# A nanobody on the RCK domain of GSU1016

The surface this nanobody covers is a patch of helices and loops, mixing aromatic and charged side chains, on the RCK C-terminal domain of GSU1016, an uncharacterized transporter from Geobacter sulfurreducens. All structures and effects on binding described here are computed, not measured.

Target sequence: GKRLRLAGTASEALRSMTVRIAWPGAGRHTVAELARHEKWDVIFGRIRRGDSYLLTGPQVRFQPGDLVTAVGTETELRRVAAFLGE

Starting nanobody: QGQLVESGGGLVQPGGSLRLSCADAGSISSSSVMAWYRQAPGKERELVARIGGSDLADYADFVKGRFTISRDNAKSTLYLQMNSLKPEDTAMYYCARKDLDSGGRYGYWGQGTRVTVSA

Folding the sequences together gives this model.
Amino acid sequence: GKRLRLAGTASEALRSMTVRIAWPGAGRHTVAELARHEKWDVIFGRIRRGDSYLLTGPQVRFQPGDLVTAVGTETELRRVAAFLGE
Amino acid sequence: QGQLVESGGGLVQPGGSLRLSCADAGSISSSSVMAWYRQAPGKERELVARIGGSDLADYADFVKGRFTISRDNAKSTLYLQMNSLKPEDTAMYYCARKDLDSGGRYGYWGQGTRVTVSA
């Protein structure tokens, strides 16, 4: 699995966030492709899709309506939420 | 306060081209999602194109390869190159930037620039 870089300052503490995937184009790319293009330094956890769950892997694709957890610094989580939300 | 200002609209013949610009007087963070929306008279505002913090772009189906969104982070400017314009592209075009503090909603909007494509 992917190892997060530790947040070494008080301003860069790690936290978690749940993101609702709202971007209609989310399924056109794998999670690995999105993270590479946008240079995200986060770890994604489980995806809730309707009444089901799946693990986020590099070849998984998001779909609109998914709820996904992510762990990272506040700055990185805001970037992910902005890109995938609404 | 970060203000978005569009320019480059105008009157153009069908088949012509225009390049819209959007200056962000605040700062265009490389991590911000930006977009162009349009609104024709009597219609709802609709997404034309969006671009992520790098160069990953997404387009509405009606664009069909005619428009290209791009950004120049050094100049804090978003662009929309519009080619092969059709009368149905006539609309007010708006630049938007997502508000990172509100869960990814577009919280910053320009006043728009008018594009008229006239036969």
């Amino acid at each position: 699995g992917k190892r997060l870089r530790l947040a070494g300052t008080a301003s860069e503490a790690l936290r978690s966030m749940t993101v609702r995937i709202a971007w209609p184009g989310a399924g056109r790319h794998t999670v690995a492709e999105l993270a590479r293009h946008e240079k995200w330094d986060v770890i994604f956890g489980r995806i809730r899709r309707g009444d089901s769950y799946l693990l986020t892997g590099p070849q998984v694709r998001f779909q609109p309506g998914d709820l996904v957890t992510a762990v990272g610094t506040e700055t990185e989580l805001r970037r992910v939420a902005a890109f995938l939300g609404e | 306060q970060g203000q978005l200002v569009e320019s480059g609209g105008g009157l153009v013949q069908p088949g012509g081209s225009l390049r819209l610009s959007c200056a962000d007087a605040g700062s265009i963070s490389s991590s911000s999602v930006m977009a162009w929306y349009r609104q024709a008279p009597g219609k709802e505002r609709e997404l034309v194109a969006r671009i992520g913090g790098s160069d990953l772009a997404d387009y509405a189906d009606f664009v069909k390869g005619r428009f290209t969104i791009s950004r120049d982070n050094a100049k804090s400017t978003l662009y929309l190159q519009m080619n092969s314009l059709k009368p149905e592209d006539t609309a007010m075009y708006y630049c938007a930037r997502k508000d990172l503090d509100s869960g990814g909603r577009y919280g910053y909007w320009g006043q728009g620039t008018r594009v008229t494509v006239s036969a």

Numbering is sequential along each chain and follows no antibody scheme. Each design makes substitutions in the incumbent, the best nanobody so far.

## Around target W23, E38 and F83

R50F with G104M is predicted to weaken binding. In CDR2, R50 lies against target W23 and hydrogen-bonds to the backbone of target F83, while G104 in CDR3 only grazes the surface. Phenylalanine cannot make that bond, a possible cause, but the variant has no reliable placement to confirm it.

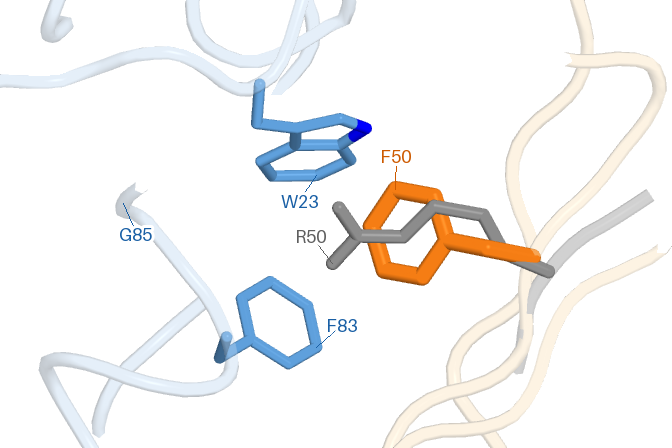
R50F near target W23, F83 and G85, with the old side chain gray, the new one orange and target residues blue. The close-ups each come from a single predicted structure, whose polar contacts are dashed; the description keeps to bonds found in a majority of the models.

S54R with K98L is predicted to impair binding severely. Binder S54 hydrogen-bonds to target E38 and the H37 backbone, and binder K98 to the backbone of target A82 and G85. The new contacts are uncertain, but leucine lacks the amine that suits lysine to backbone carbonyls.

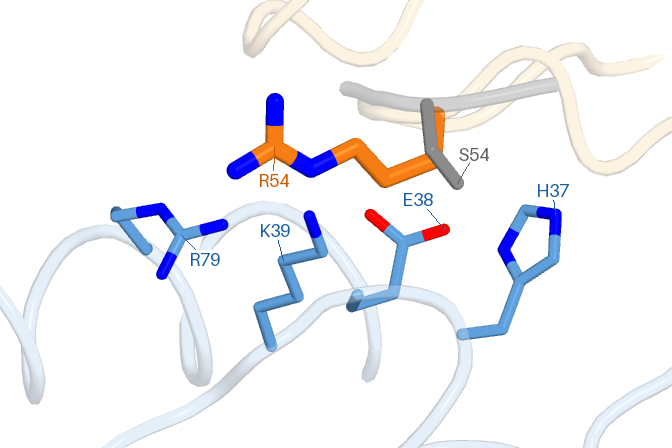
S54R beside target H37, E38, K39 and R79.

For V33L with L56I, the predicted effect is strongly negative. V33 in CDR1 rests on target A82 and F83, and L56 in CDR2 on target H37 and F83. Both replacements remain hydrophobic, yet no dependable complex emerges, suggesting that shape matters at one or both positions.

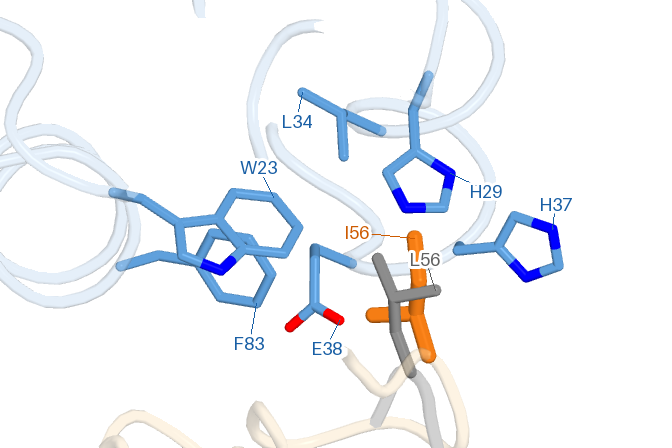
L56I among target W23, L34, H37 and F83.

D58M with Y106H is predicted to weaken binding greatly. D58 in CDR2 forms a salt bridge with target R28 and a hydrogen bond with target W23, whereas Y106 in CDR3 merely brushes target E86. The variant's position is unresolved, though losing the carboxylate is a plausible cost.

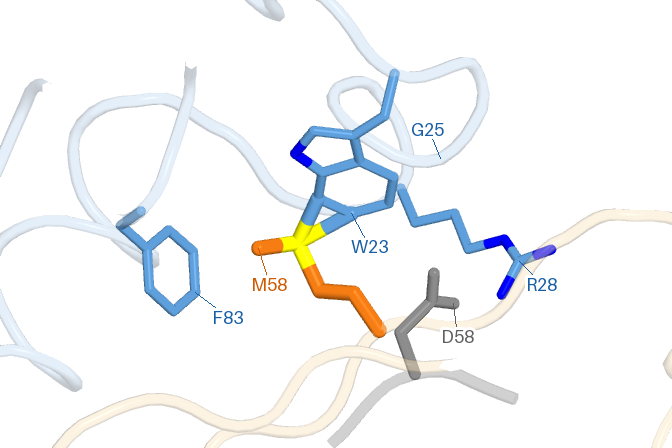
D58M near target W23, G25 and R28.

G52K with Y106H has a negative predicted effect. G52 in CDR2 sits just within reach of target E38 and F83. Lysine might seem to complement the glutamate, but no convincing arrangement results, perhaps for lack of room.

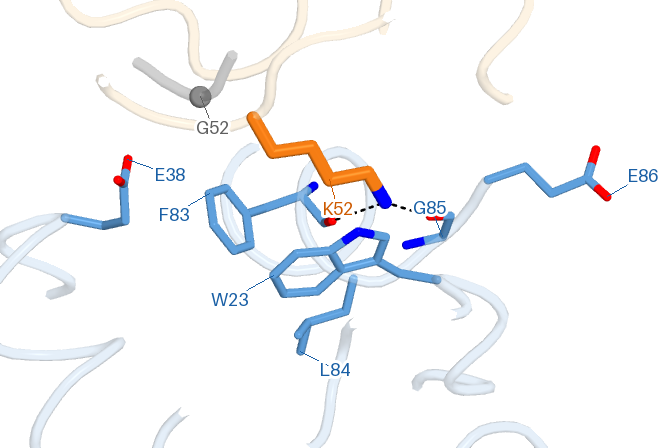
G52K near target W23, E38 and F83.

Together, K98L and L100Y are predicted to impair binding sharply. Both original CDR3 residues lean on target A82. The pair removes lysine's hydrogen bonds and adds a bulky ring; without a trustworthy model, neither can be singled out.

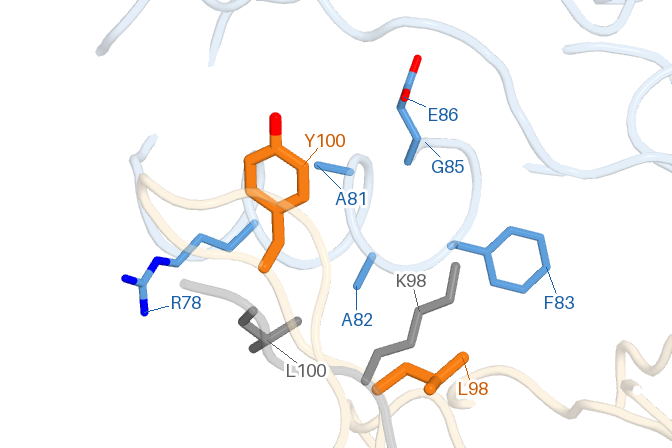
L100Y and K98L near target R78, A82 and G85.

The predicted effect of V33N with R50Y is also strongly negative, leaving the starting nanobody as the incumbent. Asparagine puts a polar group where valine meets target A82 and F83, and tyrosine replaces a flexible arginine beside target W23. Either could disturb the fit, although their contacts cannot be assigned.

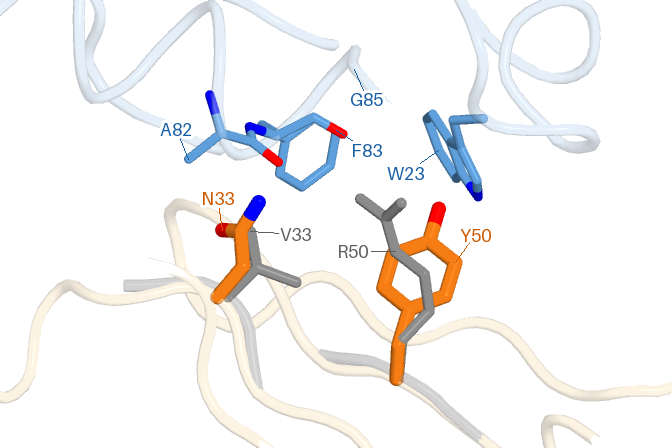
R50Y and V33N, overlaid on the earlier pose, near target W23, A82 and F83.

## The R78 edge and the CDR2 face

D101Y with R105G, both in CDR3, is predicted to improve binding, and both are carried forward. Binder position 101 trades a salt bridge with target R78 for packing against it, plausibly because an aromatic ring suits arginine's flat end and aliphatic stem. Binder position 105 only skims target E86 before and after. New hydrogen bonds join binder K98 to the target E86 backbone, and the binder L100 backbone to target R78.

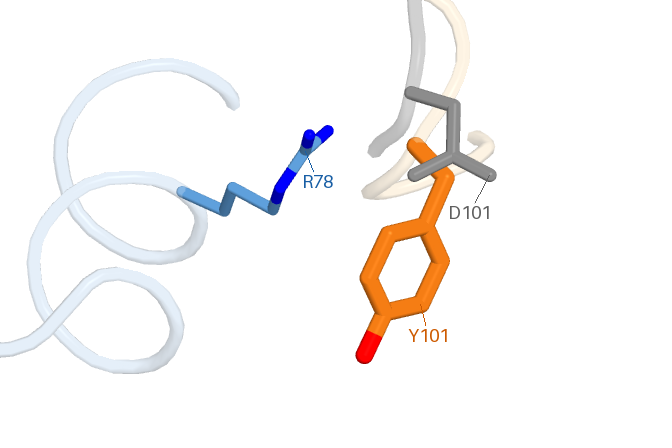
D101Y beside target R78.

V33L with G52Y is predicted to weaken binding drastically. Both substitutions enlarge residues next to target F83. Crowding is a reasonable inference, though the variant cannot be placed with confidence.

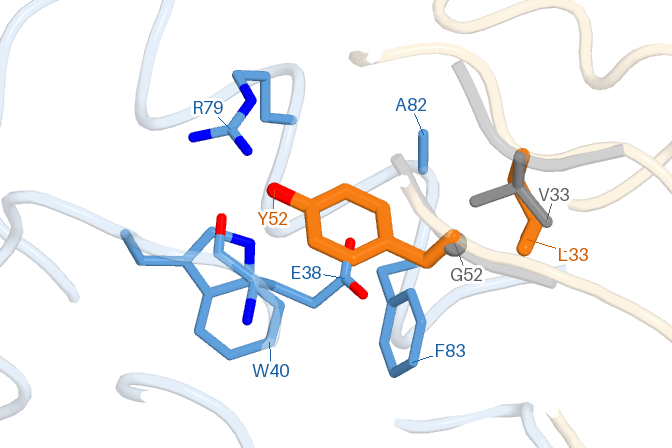
G52Y and V33L, overlaid on the earlier pose, near target E38, A82 and F83.

L56F alone is predicted to strengthen binding and joins the incumbent. Leucine touches target H29, H37 and F83; phenylalanine keeps these, reaches target L34 and E38, and adds a hydrogen bond from its backbone to E38. The broader ring seems to fill this partly aromatic site better. Nearby, binder S54 loses its bond to target H37 but gains bonds to target E38 and R79.

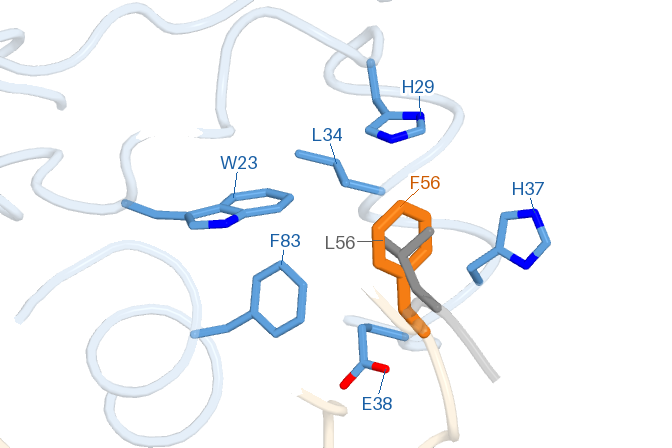
L56F among target H29, L34, H37, E38 and F83.

The reversion G105R is predicted to leave binding essentially unchanged, so glycine stays. In the incumbent, G105 now shares a backbone hydrogen bond with target E86, which arginine hardly reaches. The indifference suggests that D101Y supplies most of that pair's earlier gain.

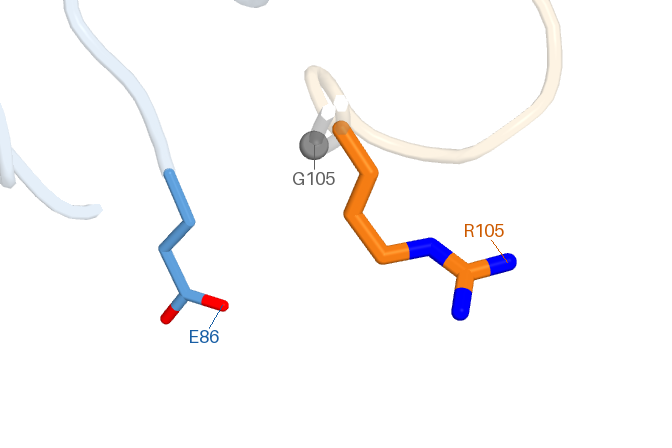
G105R beside target E86.

R50T with S54K is predicted to strengthen binding greatly, and the pair enters the incumbent. Threonine gives up the bond to the target F83 backbone, but both touches and hydrogen-bonds to target W23. Binder K54 keeps a backbone bond to target E38 and lies along E38 and R79, despite the like charge of R79. Binder D58 shifts its hydrogen bond from target W23 to H29, and framework L47 meets target P24. A shorter residue at 50 may let this face settle more closely, but neither substitution is tested alone.

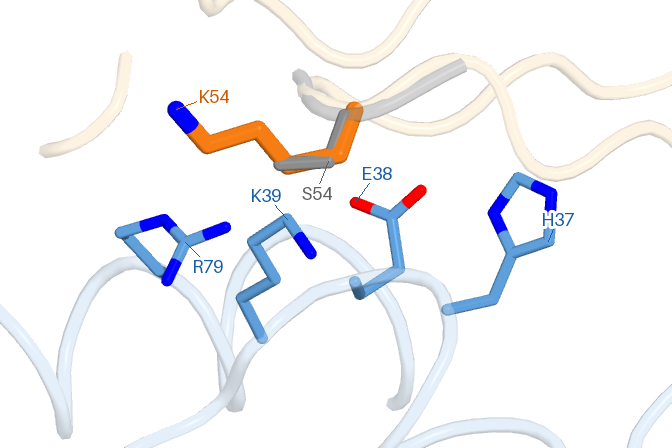
S54K near target H37, E38, K39 and R79.

## Facing target R28 and the F83 region

G52H has a strongly negative predicted effect. Unlike glycine, histidine contacts and hydrogen-bonds to both target W23 and F83. However, binder T50 loses its bond to W23, and binder V33 and L47 lose their packing on target A82 and P24, respectively. The ring apparently makes its contacts at its neighbours' expense.

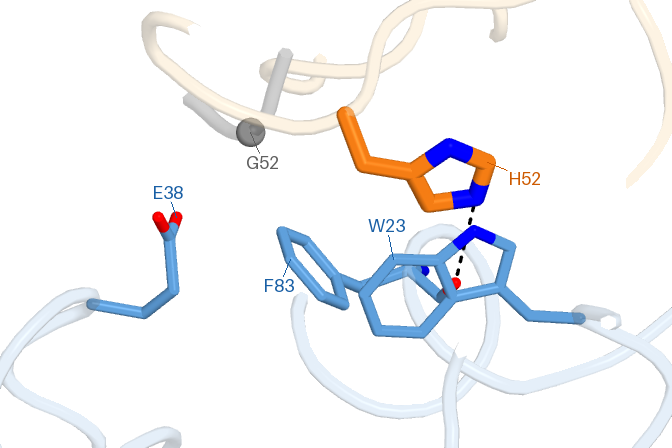
G52H among target W23, E38 and F83.

D58Y is predicted to impair binding heavily. Aspartate pairs with target R28, hydrogen-bonds to target H29 and touches target W23; tyrosine instead lies against target P24, G25 and R28. Other contacts disappear too, including the backbone bond from binder G53 to target E38. Packing seems a poor replacement for a compact negative charge here.

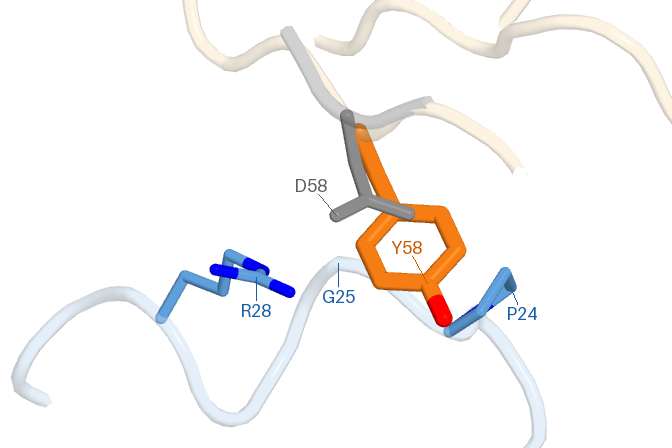
D58Y near target P24, G25 and R28, with the old binder overlaid on the new pose.

D58L with G103K is predicted to weaken binding markedly. Leucine can offer target R28 and H29 neither charge nor a side-chain hydrogen bond, while G103 in CDR3 has only marginal contact with target E86. No reliable complex results, consistent with a need for aspartate, although the lysine may contribute.

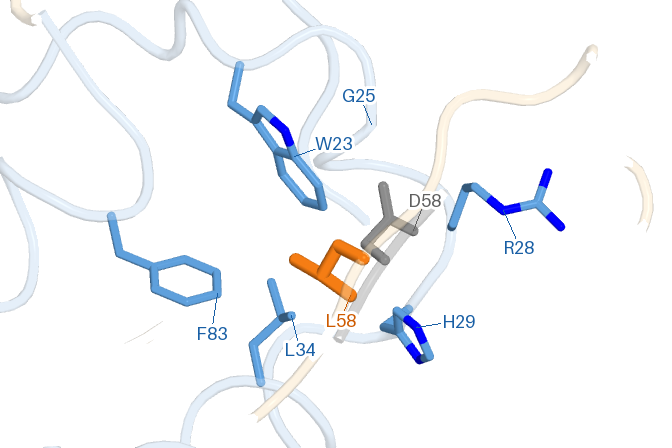
D58L near target W23, R28 and H29.

For G52D, the predicted effect is strongly negative. The geometry is uncertain, but a carboxylate near target E38 could be repelled. Since lysine and neutral replacements also fare poorly, limited space or a need for glycine's flexibility is the broader explanation.

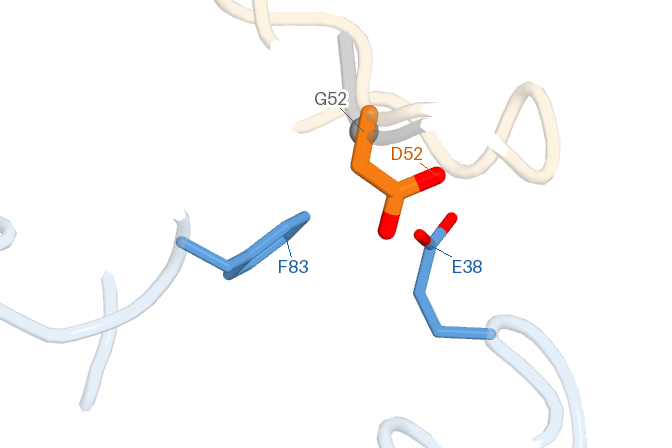
G52D, overlaid on the earlier pose, near target E38 and F83.

G52T with L100I is predicted to impair binding severely. Binder L100 now scarcely meets target R78, and the variant has no secure placement. Even threonine may be too large beside target E38 and F83, though this design does not isolate it.

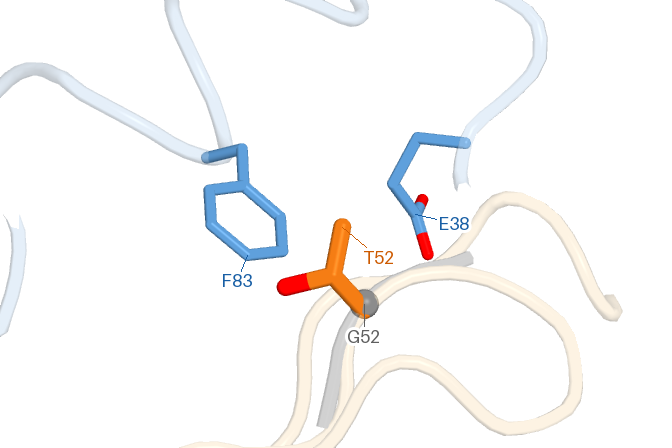
G52T, overlaid on the earlier pose, near target E38 and F83.

D99I, in CDR3, is predicted to weaken binding greatly. Aspartate only grazes target A82 and isoleucine makes no lasting contact, so direct contacts do not explain the result. Binder K98 loses its bond to target A82, and binder Y101 its packing on target R78, suggesting that D99 supports the loop's shape.

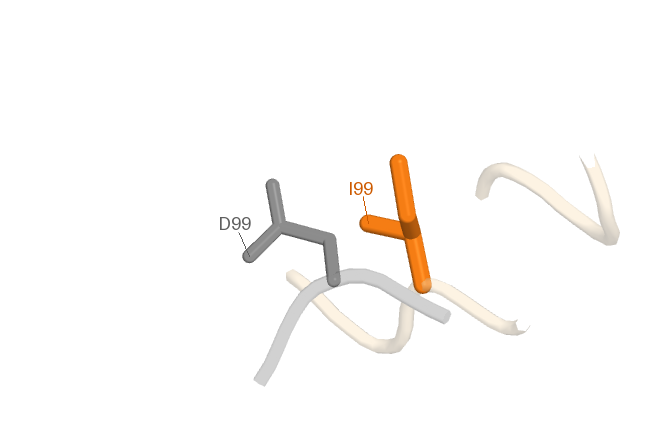
D99I, with no target residue close enough to be drawn.

## The whole interface

The best design carries R50T, S54K, L56F, D101Y and R105G, which together are predicted to improve binding greatly over the start, in a confidently modelled interface.

Final sequence: QGQLVESGGGLVQPGGSLRLSCADAGSISSSSVMAWYRQAPGKERELVATIGGKDFADYADFVKGRFTISRDNAKSTLYLQMNSLKPEDTAMYYCARKDLYSGGGYGYWGQGTRVTVSA

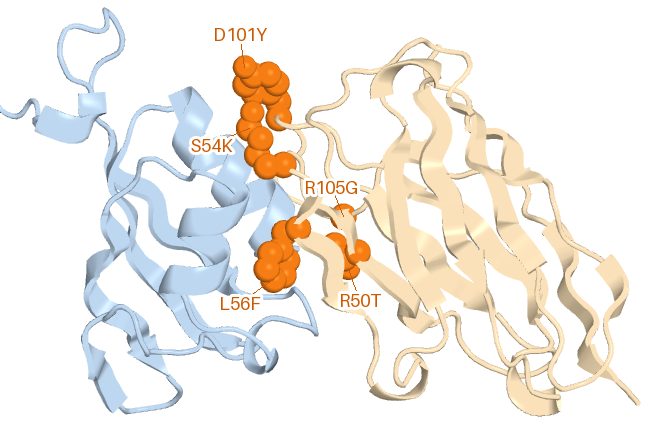
The final complex, with the target pale blue, the binder pale orange and side chains that differ from the start as orange spheres.

The predictions favor an interface carried mainly by CDR2 and CDR3. They prefer aromatic residues at two binder positions, F56 amid target H29, L34, H37 and F83, and Y101 against target R78. Charged anchors flank these: acidic D58 for target R28 and H29, and K98 as a donor to the target backbone at A82 and G85. Small, polar T50 by target W23 and long K54 along target E38 are favored as a pair, while position 105 accepts glycine or arginine.

They disfavor every side chain tried at binder position 52, hydrophobic or aromatic replacements for D58, and isoleucine in place of D99. Keeping compact V33 and basic K98, and avoiding rings at 50, also looks prudent, although that evidence comes only from paired substitutions.